# Reading a minibinder's interface with a Campylobacter DUF4406 protein

The target, a DUF4406 domain-containing protein from Campylobacter: MRIYIATPYEAILRNGYTTLRVKSEATLGISRARALFSSSCELFSPVLEWGSRHKDMPRVEVMKLCFKALDSCDLLFIPTLLHTTDSKGIYDEWVRAKANGKMILFESAKVASLFESKLVCDEL

The starting design, an 81-residue minibinder: SLRELRRKYREIISALSKYRKDNPDADLVFLPPPKNVAALAEQAEDDDDDGDPLWDAFLAAYREYRKNHPGSEYFPFRNLA

Predicted structure:
């Protein structure tokens, strides 16, 4: 089973942090997934796998790569991390996972509720 | 295949149940796509598997939750006993 670990990137940078904090939060996301899922589960972090490639690519192209990887995974895991609730990248991954019938797990019911409320507003 | 999908879902349900025993205040929310749950619920004839009480409990709790919350596809894991 392959699990996609959604962690914030641009939301962290826009709020005055560096790429060191981005990597730290992604490492926390992996650590939480290790505590939750079986050791037989393959964990994938787009942030940790593609950190240097992010610097060289337009945001649209980065998201296309993320969507390809997400589509190949069985489950989208959304841990509650720094600026998870206002991350456009995670929101877009969540929307795609729903559309493609993926399993989705939120660490927090509050975060899930906030994402659902954003979806309702966007449909208007 | 439905056998592979069932194994993946049972693995996830088992992992969440184990995690909750160690983290009783956890507020996990799980989306099992409803079409997949319906298909797996119809798969009753796999005679080679032992009964899975945890999986059966999940199916019952999910059905009850969906009955009471027809507008939501999410399953707050607190609803699993």

The site centers on a target strand, Ile104 to Phe106, which pairs with a short binder strand. The binder's first helix lies against target Met1, Leu36, Phe37, Leu75 and Met103, while a late binder loop reaches target Trp94, Lys98 and Glu116. All structures and binding outcomes here are computed predictions, with nothing measured at the bench.

Each mutant is compared with the parent sequence, meaning the best design so far. Substitutions are always in the binder.

## The paired strands and the first helix

Binder Leu28 touches target Leu105 and Glu107, and Leu31 rests against target Ile104, sharing a backbone hydrogen bond. Is Leu28Pro with Leu31Asp bad news for predicted binding?

Result: Yes, it suffers badly. Pro28 loses target Leu105. Asp31 keeps the backbone bond and forms a salt bridge with target Lys98, but gives up side-chain packing and sits near the like-charged target Glu116. Either substitution could be responsible.

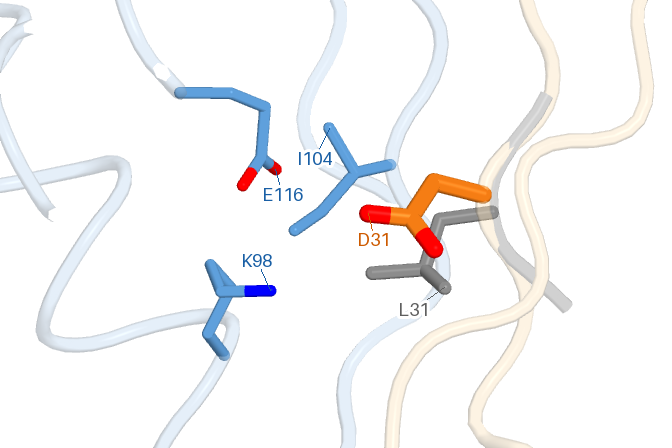
Leu31Asp beside target Lys98, Ile104 and Glu116, with the old side chain gray, the new one orange and target residues blue. Throughout, dashed lines are the polar contacts of just the one model drawn; the description keeps to bonds found in a majority of the models.

Binder Glu11 touches target Met1 and hydrogen-bonds to Ser40, while Leu16 meets target Leu36 and Leu105. Should we expect Glu11Gln with Leu16Lys to leave binding intact, or change it?

Result: Change it, for the worse. Gln11 loses the hydrogen bond, and Lys16 only grazes target Leu36. A charged side chain probably suits these leucines poorly.

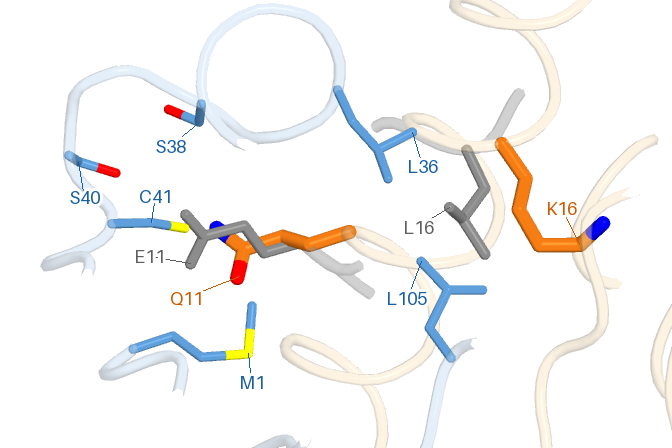
Glu11Gln and Leu16Lys near target Met1, Leu36, Ser40 and Leu105.

In the binder strand, Phe30 touches target Met103 and Leu31 touches target Ile104. Is predicted binding diminished in the Phe30Leu, Leu31Met mutant?

Result: No, it is enhanced, and this becomes the parent sequence. Both positions keep their partners, while Leu30 adds target Leu105 and Met31 adds target Lys98. Flexible nonpolar side chains may fit this strand better, though the credit cannot be divided.

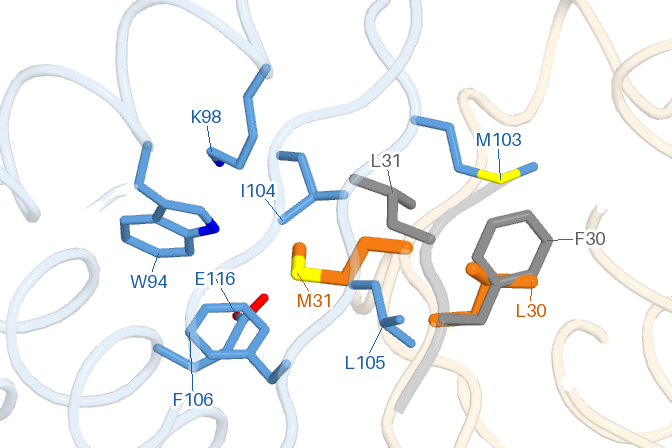
Phe30Leu and Leu31Met along target Met103, Ile104 and Leu105, with Lys98 nearby.

Binder Ile12 nestles among target Met1, Leu75 and Met103, while binder Phe75 has no lasting target contact. Is Ile12Leu with Phe75Tyr expected to increase affinity?

Result: No, a large decrease is expected. Leu12 trades target Met1 for Phe37, and Tyr75 stays off the target. That modest rearrangement does not readily explain the loss.

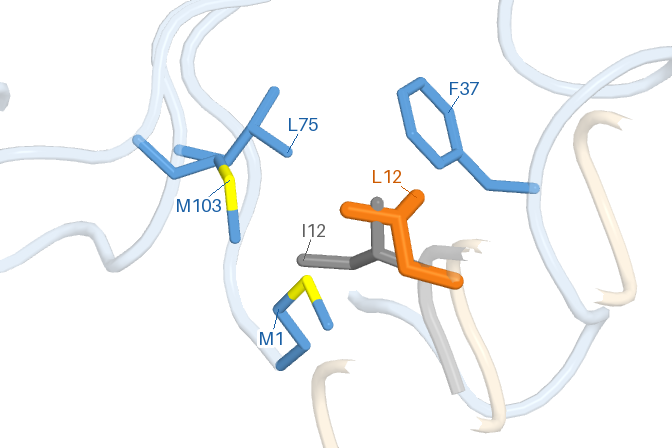
Ile12Leu among target Met1, Phe37, Leu75 and Met103.

In the parent sequence, Glu11 touches target Met1, and Leu30 spans target Met103 and Leu105. Does Glu11Pro with Leu30Met strengthen or weaken the modelled complex?

Result: It weakens it greatly. Pro11 leaves the target, Met30 loses target Leu105, and binder Lys8 loses its salt bridge to target Asp74. Proline cannot donate a backbone hydrogen bond, so it may disturb the helix.

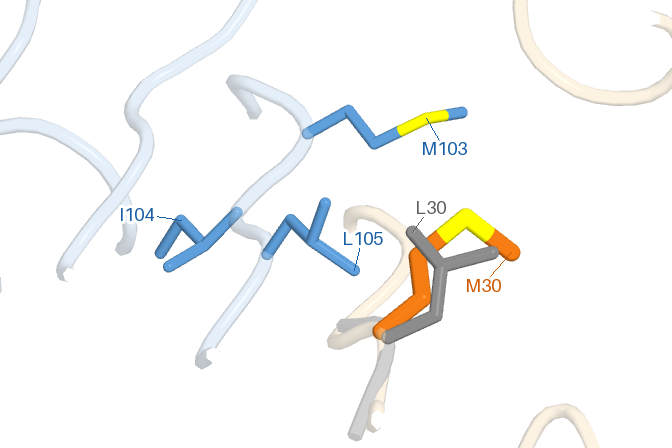
Leu30Met beside target Met103, Ile104 and Leu105.

Binder Leu28 now lies against target Leu36 and Glu107, just ahead of Leu30 and its partners, target Met103 and Leu105. Is Leu28Lys with Leu30Phe a predicted gain or loss?

Result: Seemingly a loss. Lys28 keeps both neighbors, but Phe30 misses target Leu105, as it did originally. That hints that leucine fits better at 30, although the lysine may also cost something.

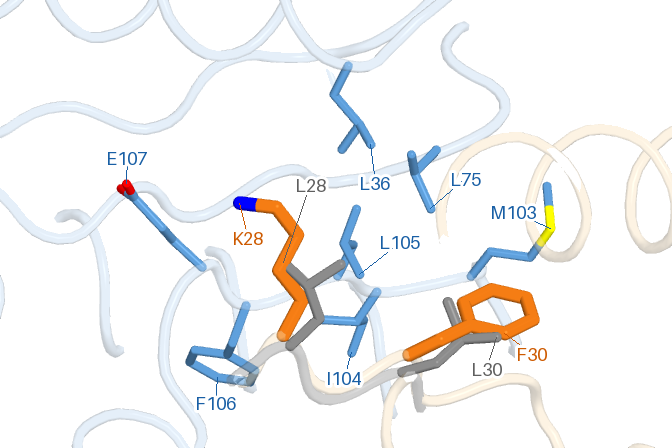
Leu28Lys and Leu30Phe near target Leu36, Met103, Leu105 and Glu107.

Binder Glu11 touches target Met1, and Asn36, in the second helix, brushes target Gly101. Does Glu11Pro with Asn36Ser spell trouble for predicted binding?

Result: Yes, serious trouble. Neither new residue holds a target contact. Both Pro11 mutants fare poorly, consistent with a disrupted helix, though neither tests proline alone.

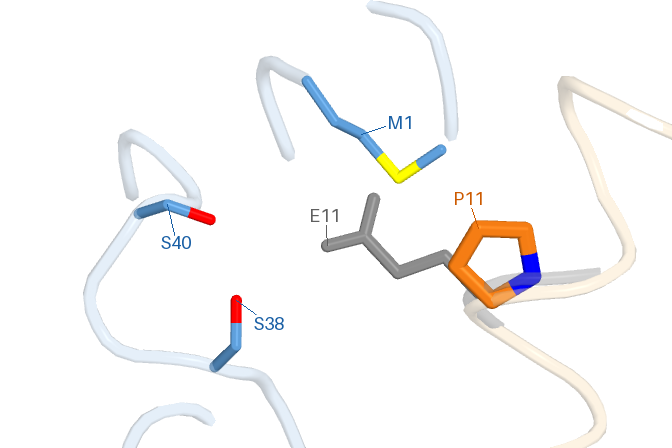
Glu11Pro near target Met1, Ser38 and Ser40.

Binder Lys8 forms a salt bridge with target Asp74 and, like Glu11, touches target Met1. Should we expect Lys8Phe with Glu11Arg to preserve binding, or shift it?

Result: Preserve it, roughly, and the parent sequence stays. Phe8 gives up the salt bridge but adds target Leu75, while Arg11 swaps target Met1 for a hydrogen bond to Ser40. Gains and losses may cancel.

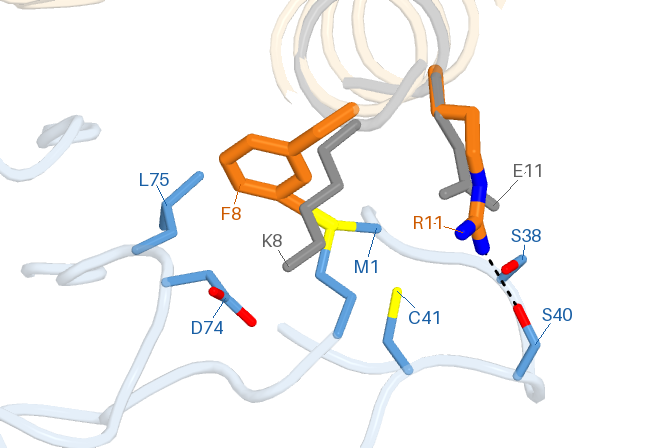
Lys8Phe and Glu11Arg near target Met1, Ser40, Asp74 and Leu75.

Binder Tyr9 touches target Met103. Val29 bonds to the backbone of target Phe106 and sits against Ala109 and Ala112. Is modelled binding diminished by Tyr9Phe with Val29Arg?

Result: Yes, sharply. Both positions keep their partners, so their contacts explain little, though binder Leu30 loses target Met103. A long, charged arginine may sit awkwardly against the small alanines.

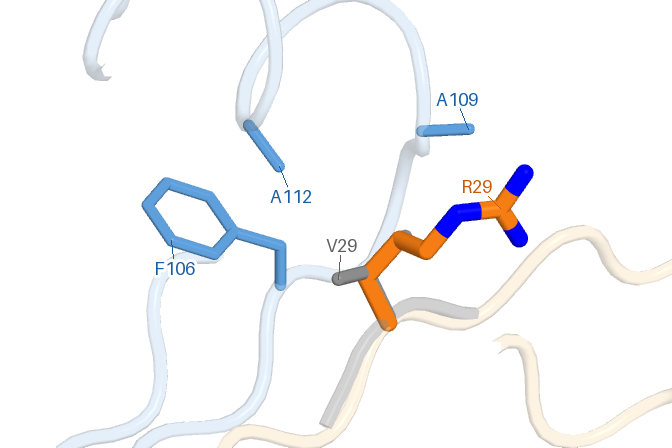
Val29Arg beside target Phe106, Ala109 and Ala112.

One helical turn apart, binder Glu11 touches target Met1 and Ala15 just reaches target Leu36. Is Glu11Arg with Ala15Leu expected to raise affinity?

Result: Yes, an increase is expected, making this the new parent sequence. Arg11 keeps target Met1 and hydrogen-bonds to Ser38 and Ser40, while Leu15 settles against target Phe37 and Ser38. Longer side chains appear to bridge the gap to this target loop. Elsewhere, binder Ser72 gains a hydrogen bond to target Glu116.

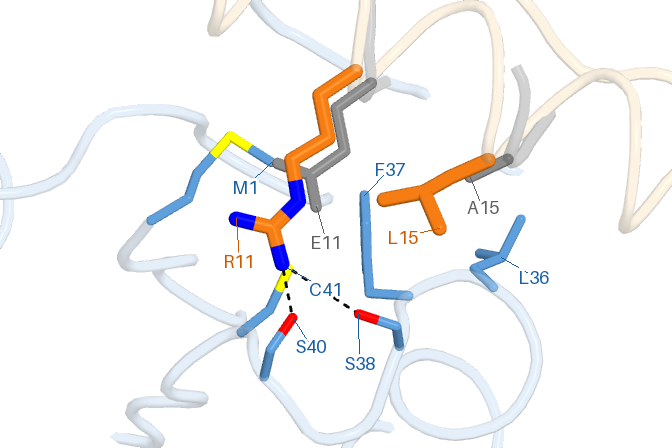
Glu11Arg and Ala15Leu facing target Met1, Phe37, Ser38 and Ser40.

## The binder's tail and the target's serine loop

Binder Phe75 and Phe77 sit in the terminal loop without persistent target contacts. Does Phe75Tyr with Phe77Arg strengthen or weaken the predicted complex?

Result: It weakens it considerably. Neither replacement engages the target, and binder Ser72 loses its bond to target Glu116. The phenylalanines might support the loop's shape, but the contacts cannot establish that.

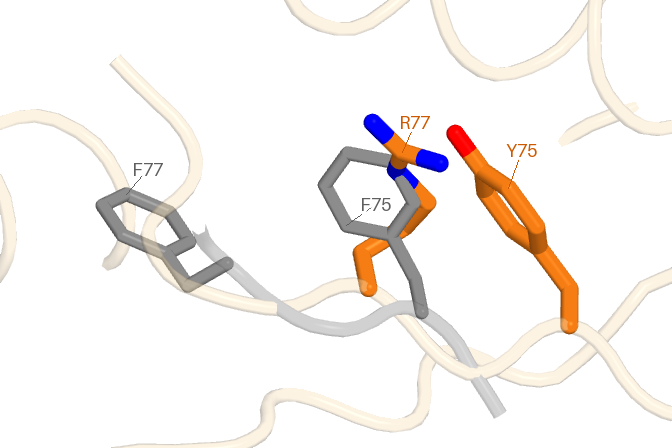
Phe75Tyr and Phe77Arg, with the old binder laid onto the new pose and no target residue close enough to draw.

Binder Leu15 covers target Phe37 and Ser38, and Leu30 covers target Met103 and Leu105. Is Leu15Gln with Leu30Phe a gain or a loss for computed binding?

Result: Apparently a loss. Gln15 only skims the target, Phe30 again misses target Leu105, and binder Arg11 loses target Met1 and Ser38. Looser packing at either position could account for it.

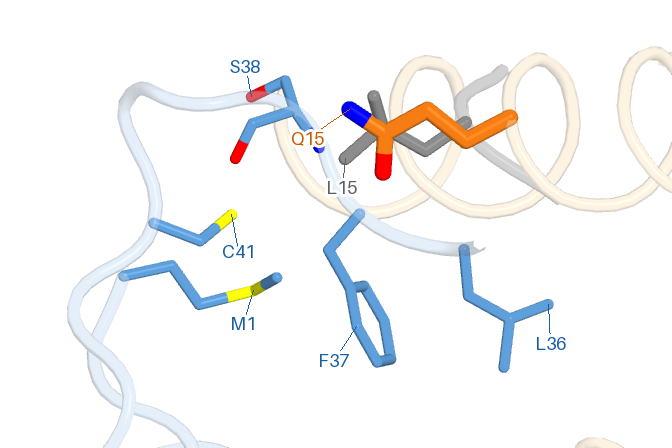
Leu15Gln near target Leu36, Phe37 and Ser38.

The next mutant alters binder Leu15, against target Phe37 and Ser38, and Phe77, which lacks a stable partner on the target. Is Leu15Met with Phe77Arg bad news for predicted binding?

Result: Yes, binding suffers. Met15 keeps both contacts and adds target Cys41, while Arg77 finds none. Suspicion falls on the tail, since both Arg77 mutants lose the bond from binder Ser72 to target Glu116.

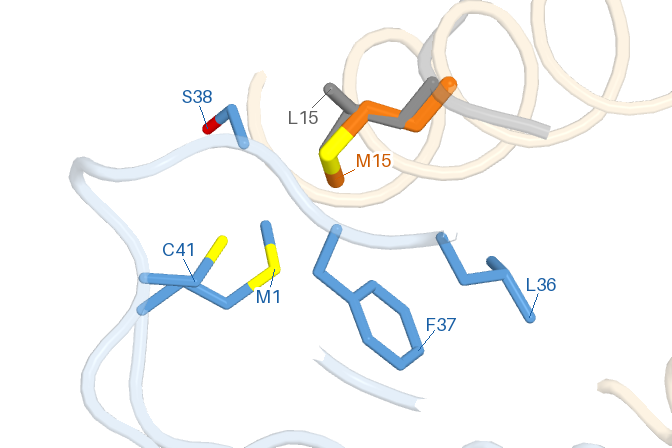
Leu15Met beside target Phe37, Ser38 and Cys41.

Binder Arg11 touches target Met1 and bonds to Ser38 and Ser40, while Phe75 stays clear of the target. Should we expect Arg11Glu with Phe75Tyr to leave binding intact, or change it?

Result: Change it, much for the worse. Glu11 keeps target Met1 but reaches neither serine. Earlier parent sequences managed with glutamate here, so Tyr75, still without target contacts, may contribute to so large a drop.

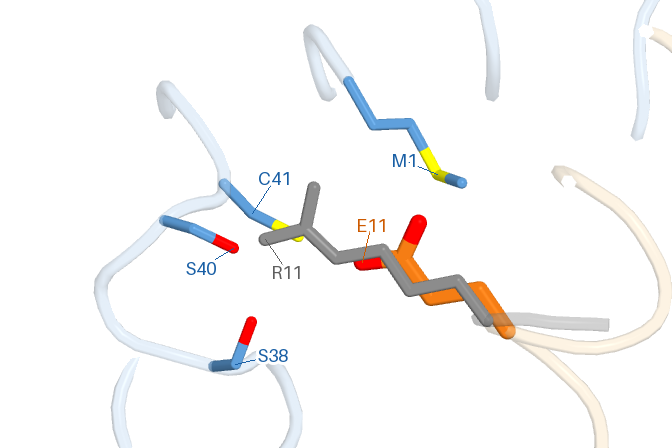
Arg11Glu near target Met1, Ser38 and Ser40.

## The second and third helices

Binder Asn36 lightly touches target Gly101, and Ala61, in the third helix, makes no sustained target contact. Is predicted binding diminished by Asn36His with Ala61Ser?

Result: Yes, severely. His36 remains peripheral and Ser61 stays off the target, so these positions offer no direct explanation. Binder Lys8, Met31 and Ser72 all lose contacts, suggesting a wider shift.

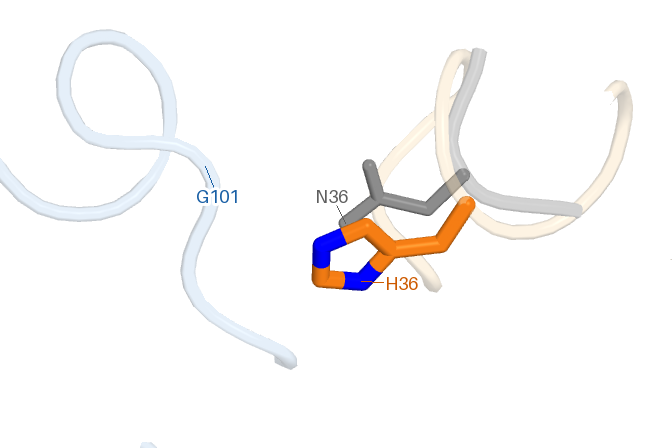
Asn36His beside target Gly101.

Neither binder Asn68, in the third helix, nor Phe75 reliably meets the target. Is Asn68Gln with Phe75Tyr expected to increase affinity?

Result: No, a steep decrease is expected. Neither new side chain engages the target, though binder Leu30 and Pro33 both lose target Met103. Every Tyr75 mutant fares much worse, suggesting its added hydroxyl is unwelcome, but it is never tested alone.

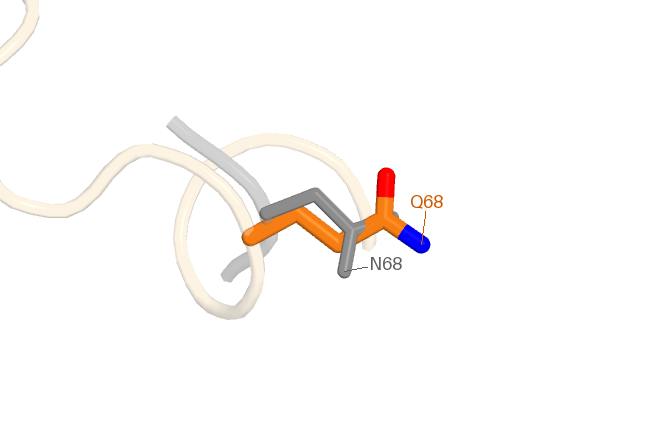
Asn68Gln, with no target residue close enough to draw.

## The strand and loop beside the target's helices

Binder Val29 meets target Phe106, Ala109 and Ala112, while Met31 lies against target Lys98 and Ile104. Does Val29Asn with Met31Asp strengthen or weaken the modelled complex?

Result: It weakens it markedly. Both backbone bonds survive, and Asp31 swaps target Lys98 for a hydrogen bond to Trp94, but binder Leu30 and Pro33 lose target Met103. Asparagine and aspartate are poor strand formers and probably suit this largely nonpolar surface badly.

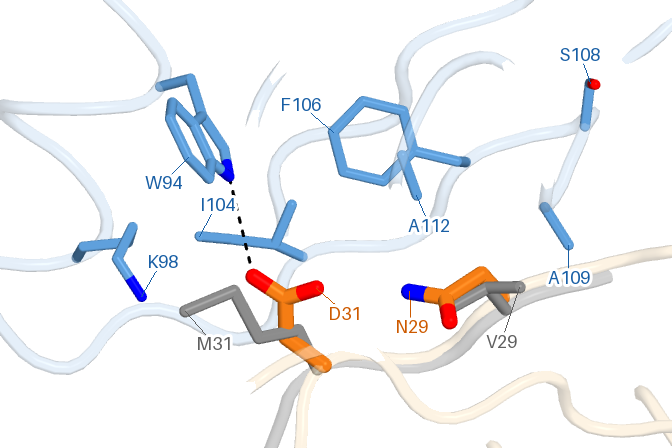
Val29Asn and Met31Asp near target Trp94, Ile104, Phe106, Ala109 and Ala112.

Binder Leu15 touches target Phe37 and Ser38. Binder Tyr74 lies against target Trp94, Phe106, Ala112 and Glu116, bonding to the Ala112 backbone. Is Leu15Thr with Tyr74Lys a predicted gain or loss?

Result: Seemingly a wash, so the parent sequence stays. Thr15 retains target Phe37. Lys74 abandons the target's aromatic rings but gains a hydrogen bond to Ser113 and a salt bridge with Glu116, which may compensate.

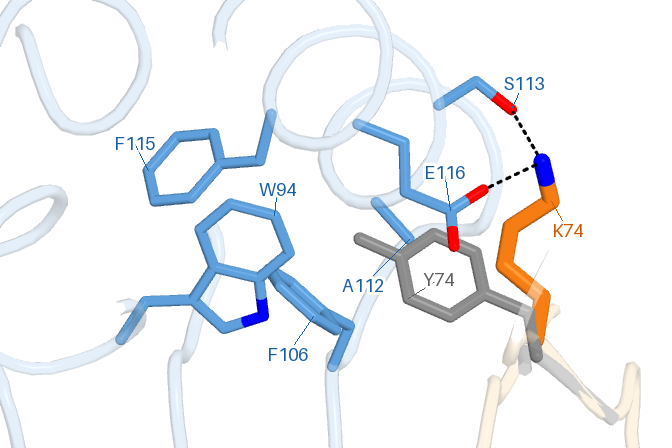
Tyr74Lys among target Trp94, Phe106, Ala112, Ser113 and Glu116.

## What this target wants

The best design carries Glu11Arg, Ala15Leu, Phe30Leu and Leu31Met, and its predicted binding is far better than the starting design's, with a confidently modelled interface.

Its sequence: SLRELRRKYRRIISLLSKYRKDNPDADLVLMPPPKNVAALAEQAEDDDDDGDPLWDAFLAAYREYRKNHPGSEYFPFRNLA

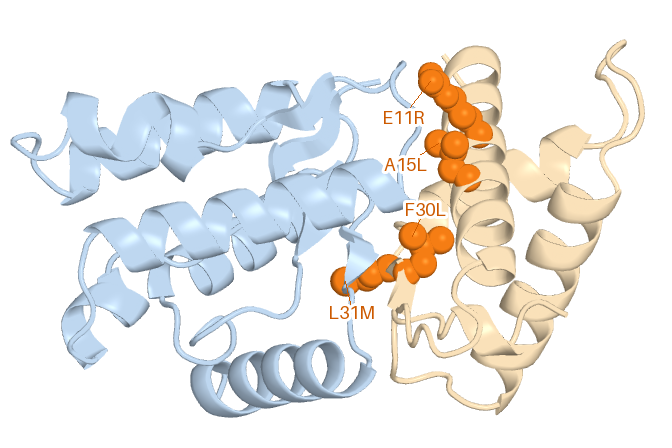
The whole final complex, with the target pale blue, the binder pale orange and side chains that differ from the start as orange spheres.

The predictions favor a nonpolar binder strand paired with target Ile104 and Phe106: valine at 29 against the target's alanines, leucine at 30 across target Met103 and Leu105, and methionine at 31 reaching target Lys98.

Along the first helix, they favor Ile12 and Leu16 against the target's hydrophobic residues, Arg11 bonding to target Ser38 and Ser40, and Leu15 against target Phe37. Some positions appear flexible: mutants with phenylalanine for Lys8, threonine for Leu15 or lysine for Tyr74 hold roughly level.

The predictions argue against proline at 11 or 28, lysine at 16, phenylalanine at 30, and polar or charged residues at 29 and 31. They also favor leaving binder Phe75, Phe77 and the second and third helices alone, despite their scant contact with the target. Because every mutant carries paired substitutions, each single-position preference remains an inference.